The target is Peptidase S24 from Methylophilaceae.

Target sequence: MKNDNRKITTRKPGSGRKVGSGTFREETSVIRVPNSQKPVIIDFLESYAKKQRQAEQKDNLDAVDEFSEPVLGLPSLSLPLYQSKVPAGLPAPADNDVEEQIDMYEYLIRDGNDTFFITIQGESMIEAGLMPGDKAIVVKGKQASLGDIVLAMIDGEFTVKTLSKQPNGLPKLLPENSSGKYAPILITKQMEFEITGVVTGSFRRFK

Starting nanobody, numbered sequentially along the chain: DVQLVESGGGLVQPGGSLRLSCAASESLSIFNSMAWYRQGPGEQRELVAVIFSTGKIKYADSVKGRFTISRDNAKNMVYLLMSNLRPEDTAVYYCNRLFDSPWGQGTQVTVSS

All structures here are predicted, and every verdict on binding is computed from their interfaces rather than measured.

What does S29D+D100N do to the starting nanobody?

Result: Predicted binding stays about the same, so the parent is kept. In CDR1, Ser29 rests against the target's Gln143, while Asp29 hardly reaches it. In CDR3, Asp100 only grazes the target's Lys140, while Asn100 hydrogen-bonds to the backbone of Gly141. The loss and the gain may offset each other.

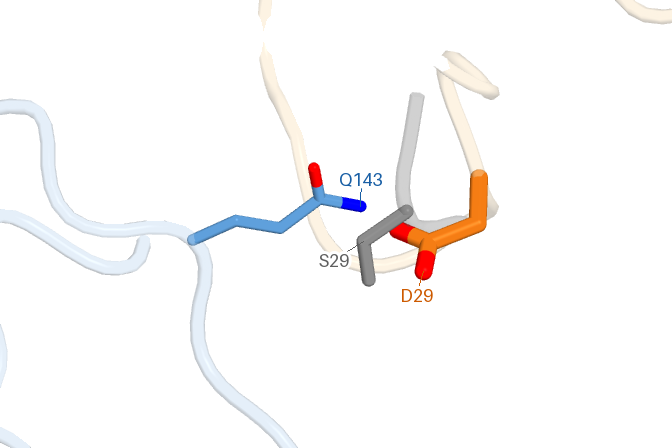
S29D near the target's Gln143, with the old binder laid onto the new pose, the old side chain in gray, the new one in orange and target residues in blue. Only one of the repeated predictions is pictured each time, with dashes for its possible hydrogen bonds; some don't hold up in repeat predictions, and the text doesn't count them.

How does F31Y+D100Q compare?

Result: This variant is predicted to bind better and becomes the parent. CDR1's Tyr31 keeps the phenylalanine's place on a hydrophobic patch of the target, made of Leu163, Pro171 and Ile195, and adds a main-chain hydrogen bond with Ile195. Gln100, longer than aspartate, lies against the target's Lys140 and hydrogen-bonds to the Thr196 backbone. Either substitution could be responsible.

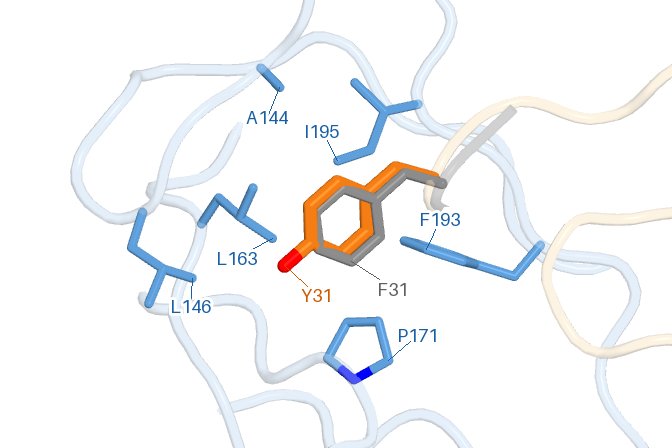
F31Y among target residues including Leu163, Pro171 and Ile195.

What happens when the same CDR3 position changes again, with Q100P?

Result: Computed binding goes up, and Pro100 is carried forward. The glutamine's contacts give way to a hydrogen bond from the binder's backbone to the target's Lys140. In CDR2, Lys56 also settles against the target's Gln190 and Glu192. Proline restricts the backbone, so it may hold CDR3 in a shape that suits this surface.

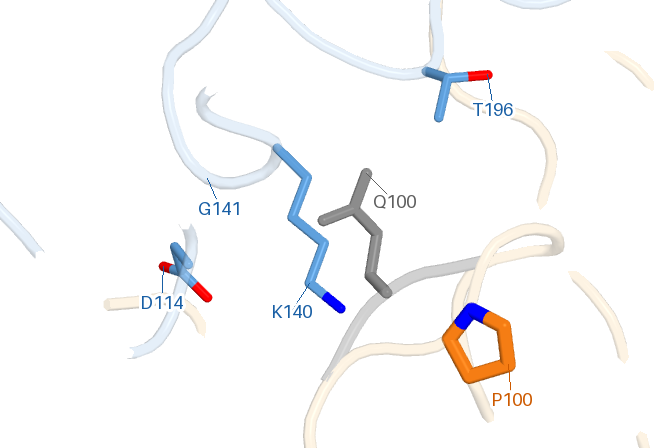
Q100P with the target's Asp114, Lys140, Gly141 and Thr196.

What about S33N+F52Y, one substitution each in CDR1 and CDR2?

Result: The pair is expected to hurt badly. Ser33 hydrogen-bonds to the backbone of the target's Phe193, and Asn33 loses that bond while staying in contact with Glu194. Tyr52 keeps the ring's contacts with the target's Met153 and Glu192 and even adds a hydrogen bond to Glu192. A poor fit at position 33 is plausible, though the two effects cannot be separated.

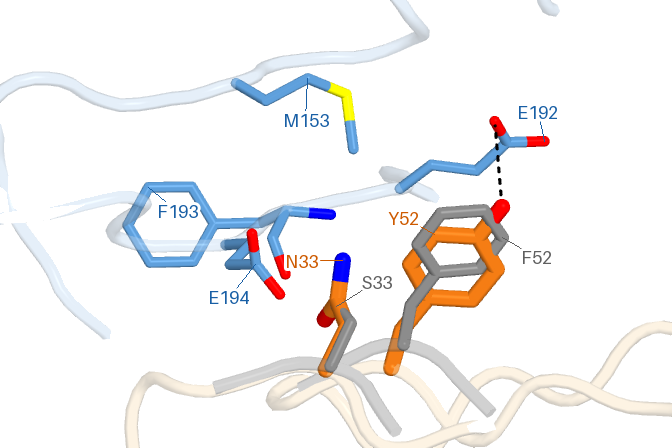
S33N and F52Y with the target's Met153, Glu192, Phe193 and Glu194.

How does the interface respond to S53M+F99R?

Result: Computed binding falls sharply. CDR2's Met53 keeps the main-chain hydrogen bond with the target's Phe193 and reaches Pro171, but it cannot replace the bond made by serine's hydroxyl. In CDR3, Phe99 sits among the target's Phe67, Phe116, Lys140, Phe158 and Thr196. Arg99 loses touch with Lys140 and Phe158, and its charge is probably a poor match for these largely aromatic surroundings.

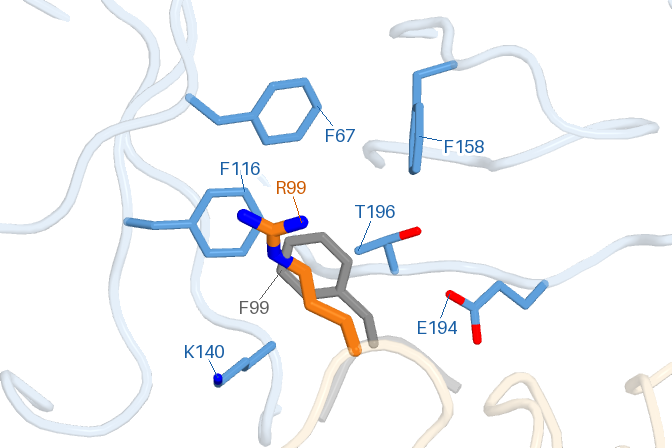
F99R among target residues including Phe67, Phe116, Lys140 and Phe158.

What comes of Y31G+F52I, which replaces two aromatic rings?

Result: The variant is predicted to bind far worse, and its pose shifts. Gly31 retains the main-chain bond with the target's Ile195 but has no side chain to cover the hydrophobic patch. Ile52 leaves the target's Met153 and only skims Glu192 and Phe193. The lost nonpolar contact is the likely cost, although its split between the two positions is unknown.

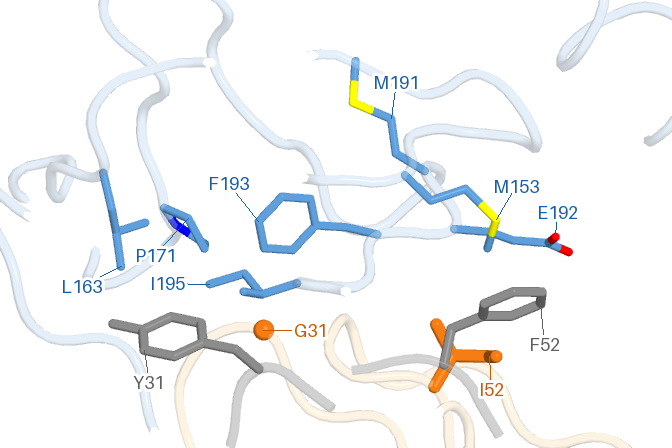
Y31G and F52I with target residues including Met153, Leu163, Pro171 and Ile195.

Does S101R in CDR3 make a difference?

Result: Computed binding is essentially unchanged, and Ser101 stays. The serine has little contact with the target's Lys140, whereas Arg101 forms a salt bridge with its Asp114. The binder's Asp1 also stops sitting close to that same acidic residue. Both changes look favorable, but an exposed salt bridge competes with water and may add little.

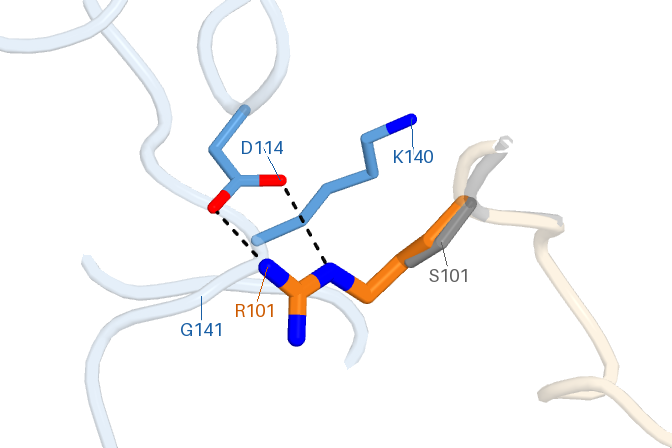
S101R with the target's Asp114, Lys140 and Gly141.

Where does Y31F+S53N lead?

Result: It is predicted to bind much worse than the parent. Phe31 still covers the hydrophobic patch and also touches the target's Leu146, but the main-chain bond with Ile195 is gone. Asn53 leans on the target's Phe193 without making serine's hydrogen bonds to its backbone. Together these losses suggest a looser fit along the target's strand.

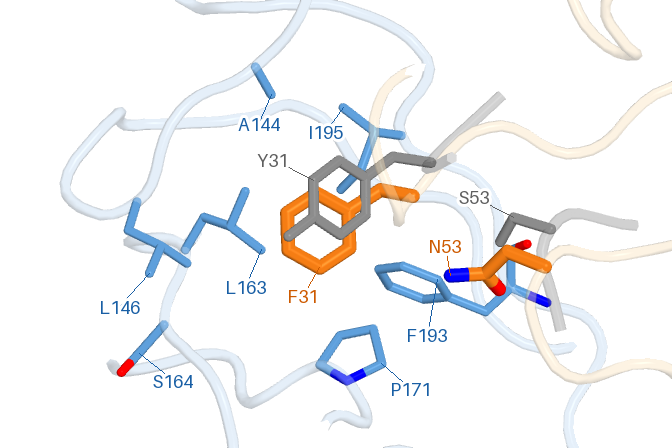
Y31F and S53N with target residues including Leu146, Leu163, Phe193 and Ile195.

And Y31F on its own?

Result: Computed binding goes down, though less than with S53N alongside, which suggests that Asn53 carried a cost of its own. Phe31 makes the same contacts as Tyr31, including the main-chain bond with the target's Ile195. Elsewhere, the binder's Lys56 slips away from the target's Gln190. Tyrosine is favored here, but the contacts do not show why its hydroxyl matters.

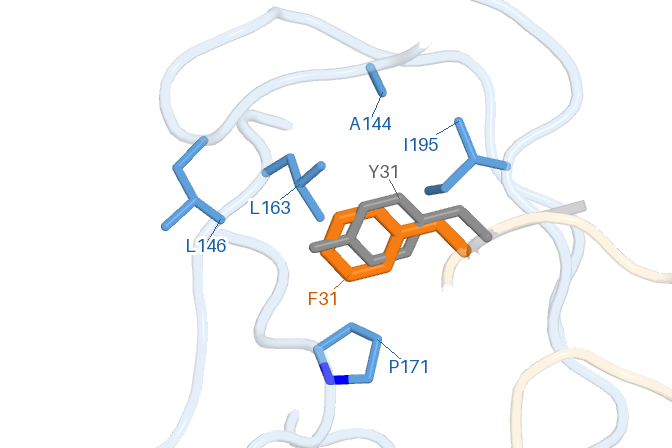
Y31F with the target's Ala144, Leu146, Leu163, Pro171 and Ile195.

What is the effect of S33R?

Result: This single substitution is expected to hurt severely. Arg33 gains a salt bridge with the target's Glu194 but gives up serine's hydrogen bonds to Phe193 and Glu194. The binder's Arg97 also loses its bonds to the backbone of the target's Lys140 and Thr196. As with asparagine, a larger side chain seems to disturb a close fit against the strand.

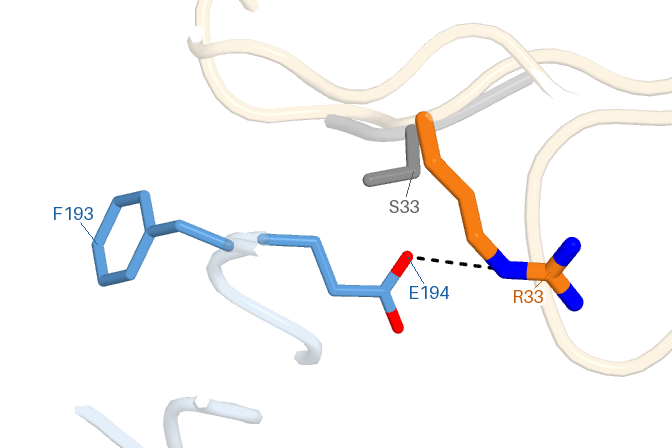
S33R beside the target's Phe193 and Glu194.

How does S53I+K56Y in CDR2 fare?

Result: Predicted binding drops steeply. Ile53 lies along the target's Phe193, Glu194 and Ile195, but makes none of serine's hydrogen bonds. Tyr56 keeps lysine's contact with the target's Glu192, loses Gln190, and removes a positive charge beside that glutamate. The binder's Tyr31 also loses its main-chain bond with Ile195, so the branched isoleucine may be nudging the binder off the strand.

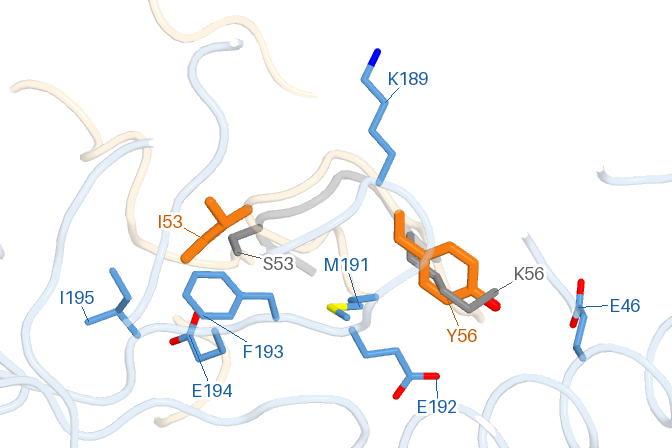
S53I and K56Y with target residues including Glu192, Phe193, Glu194 and Ile195.

What does the prediction make of S29A+S53R?

Result: The variant is predicted to bind far worse, and it cannot be placed on the target with confidence. In the parent, Ser29 touches the target's Gln143 and Ser53 bonds to the Phe193 backbone. There are no reliable new contacts to compare. Arginine is the more drastic change and may not fit so close to the strand.

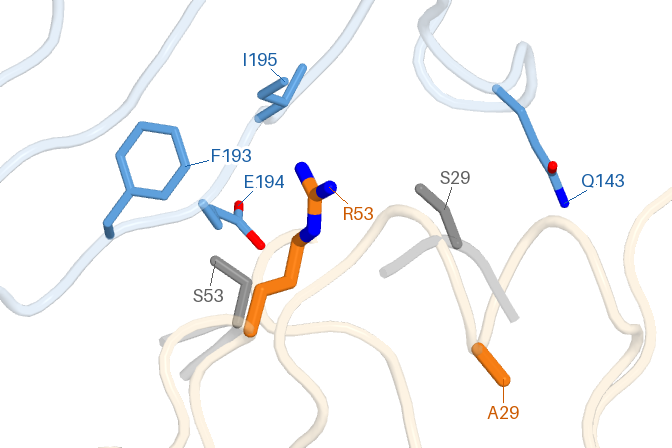
S29A and S53R with the target's Gln143, Phe193, Glu194 and Ile195, the variant laid onto the parent's pose.

What happens with N32W+F99I?

Result: Computed binding goes up, and this variant becomes the parent. In CDR1, Asn32 has little to do with the target, whereas Trp32 lies against its loop at Gly141 and Gln143. Ile99 gives up the target's Phe67 and Phe116, keeps Lys140, Phe158 and Thr196, and adds a backbone hydrogen bond to Lys140.

The binder's Asp1 gains contacts too, including a salt bridge with Lys140, while Ser53 loses its side-chain hydrogen bond and Pro100 its backbone one. The broad tryptophan ring plausibly helps by covering more surface, but neither substitution is tested alone.

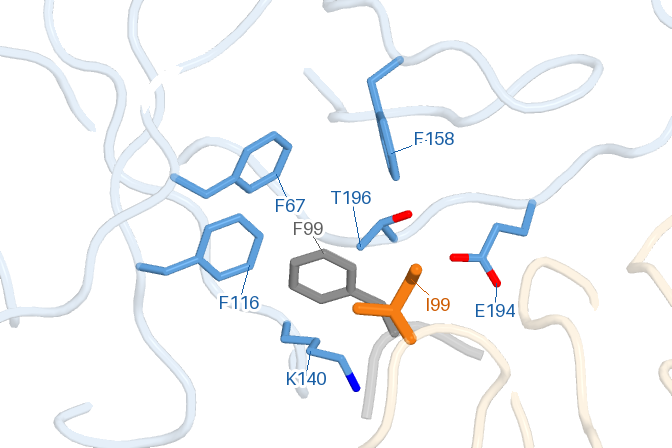
F99I among target residues including Phe116, Lys140, Phe158 and Thr196.

How does Y31G+F52I behave in this new parent?

Result: Once again it is predicted to bind far worse. Gly31 keeps only the main-chain bond with the target's Ile195, and Ile52 loses Met153 and scarcely reaches the residues around Glu192. The binder's Ile30 picks up a contact with the target's Pro171, but this appears to be a poor replacement for the missing rings.

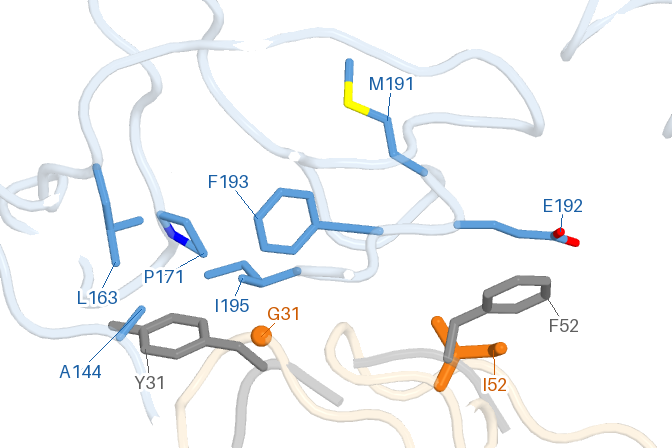
Y31G and F52I with target residues including Leu163, Pro171, Glu192 and Ile195.

What about the neighboring substitutions F52W+S53V?

Result: The pair is expected to hurt. Trp52 touches the target's Glu192 and Phe193 but loses Met153, which phenylalanine reaches. Val53 preserves the main-chain bond with Phe193 and adds contact with Glu194. The binder's Asp1 loses its salt bridge with the target's Lys140. The extra bulk may fit less well, though either position could be the cause.

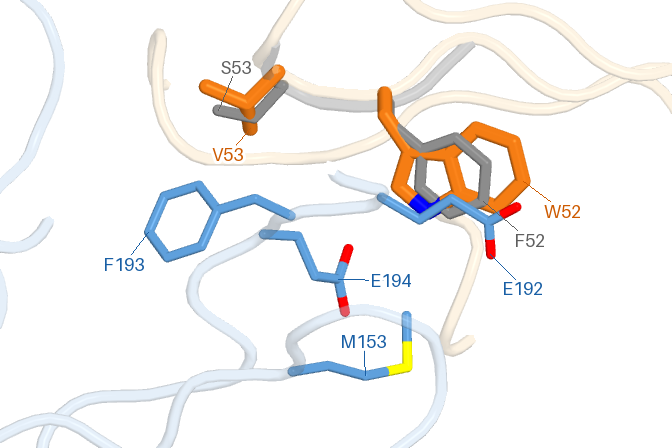
F52W and S53V with the target's Met153, Glu192, Phe193 and Glu194.

Does S27Y+T54I change the picture?

Result: Computed binding holds about level, and the parent stays. CDR1's Tyr27 trades serine's backbone bond to the target's Gln143 for contact with that residue and a hydrogen bond to the Gly141 backbone. CDR2's Ile54 gives up threonine's bond to the target's Met191 backbone but reaches the nonpolar Leu170, Pro171 and Ile187. The binder's Asp1 loses contacts as well, so gains and losses may cancel.

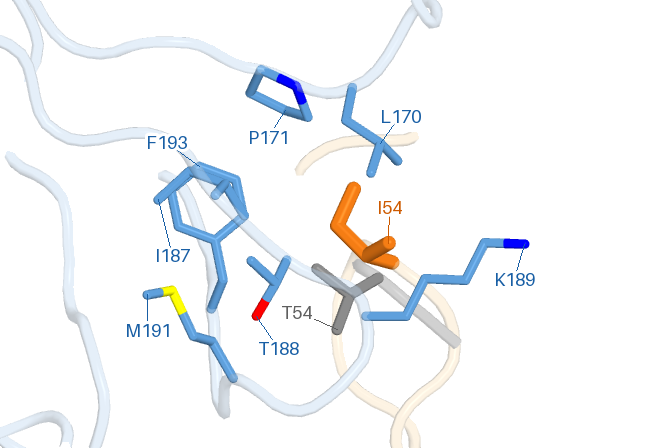
T54I among target residues including Leu170, Pro171, Ile187 and Met191.

What follows from S53R+I99F?

Result: Predicted binding is far worse, with no trustworthy placement on the target. The fate of the parent's contacts, Ser53 with the target's Phe193 and Ile99 with Lys140, Phe158 and Thr196, is therefore unknown. Earlier parents accommodate Phe99, while both variants carrying Arg53 lack a reliable pose, so suspicion falls on the arginine.

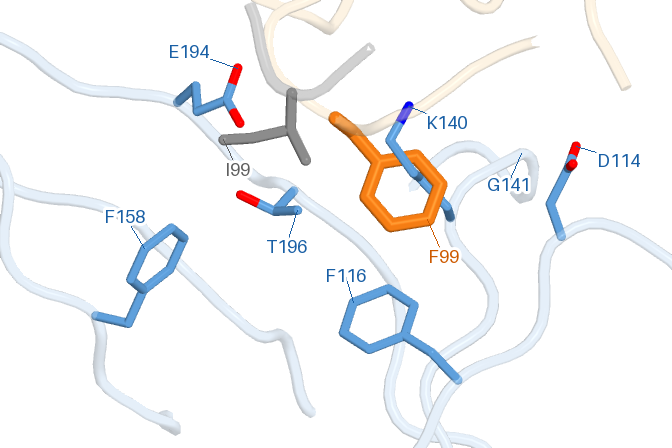
I99F with target residues including Lys140, Phe158 and Thr196, the variant laid onto the parent's pose.

How does W32E+R97S turn out?

Result: Computed binding goes down by a wide margin. Glu32 abandons the target's Gly141 and Gln143 and sits at the fringe of Glu194, another negative charge. In CDR3, Arg97 hydrogen-bonds to the backbone of the target's Lys140 and Thr196, and the short Ser97 makes neither bond. Removing arginine's charge from beside Lys140 apparently does not compensate for these losses.

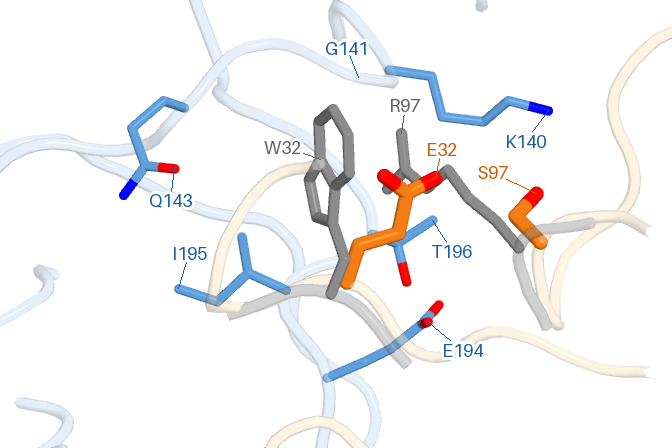
W32E and R97S with target residues including Lys140, Gly141, Gln143, Glu194 and Thr196.

The best design overall is the parent established by N32W+F99I. It differs from the start by F31Y+N32W+F99I+D100P, has a confidently modelled interface, and is predicted to bind far better than the starting nanobody.

Final sequence: DVQLVESGGGLVQPGGSLRLSCAASESLSIYWSMAWYRQGPGEQRELVAVIFSTGKIKYADSVKGRFTISRDNAKNMVYLLMSNLRPEDTAVYYCNRLIPSPWGQGTQVTVSS

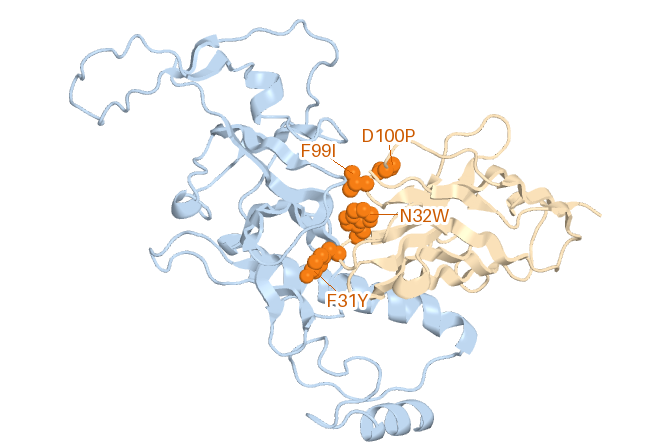
The whole final complex, with the target in pale blue, the binder in pale orange and the side chains that differ from the start as orange spheres.

The predictions favor a binder that fits closely along the target's strand from Phe193 to Thr196. Binder positions 31, 33 and 53 hydrogen-bond to it through their main chains, and small serines suit both 33 and 53. On either side, the favored residues are aromatic: tyrosine at 31 over the target's Leu163, Pro171 and Ile195, and phenylalanine at 52 against Met153 and Glu192.

Around the target's Lys140 to Gln143 loop, the best design places tryptophan at 32, arginine at 97 to bond with the target's backbone, and proline at 100. A hydrophobic residue at 99 covers the target's Phe158 and Thr196. Positions 27, 29, 54 and 101 appear more tolerant.

The predictions argue against enlarging 33 or 53, stripping the rings from 31 and 52, putting a charge at 99, or replacing Trp32 and Arg97 with shorter polar residues, although much of this evidence comes from paired substitutions. A new salt bridge is not enough to justify a change: the one at 101 brings no computed gain, and the one at 33 comes with a large predicted loss.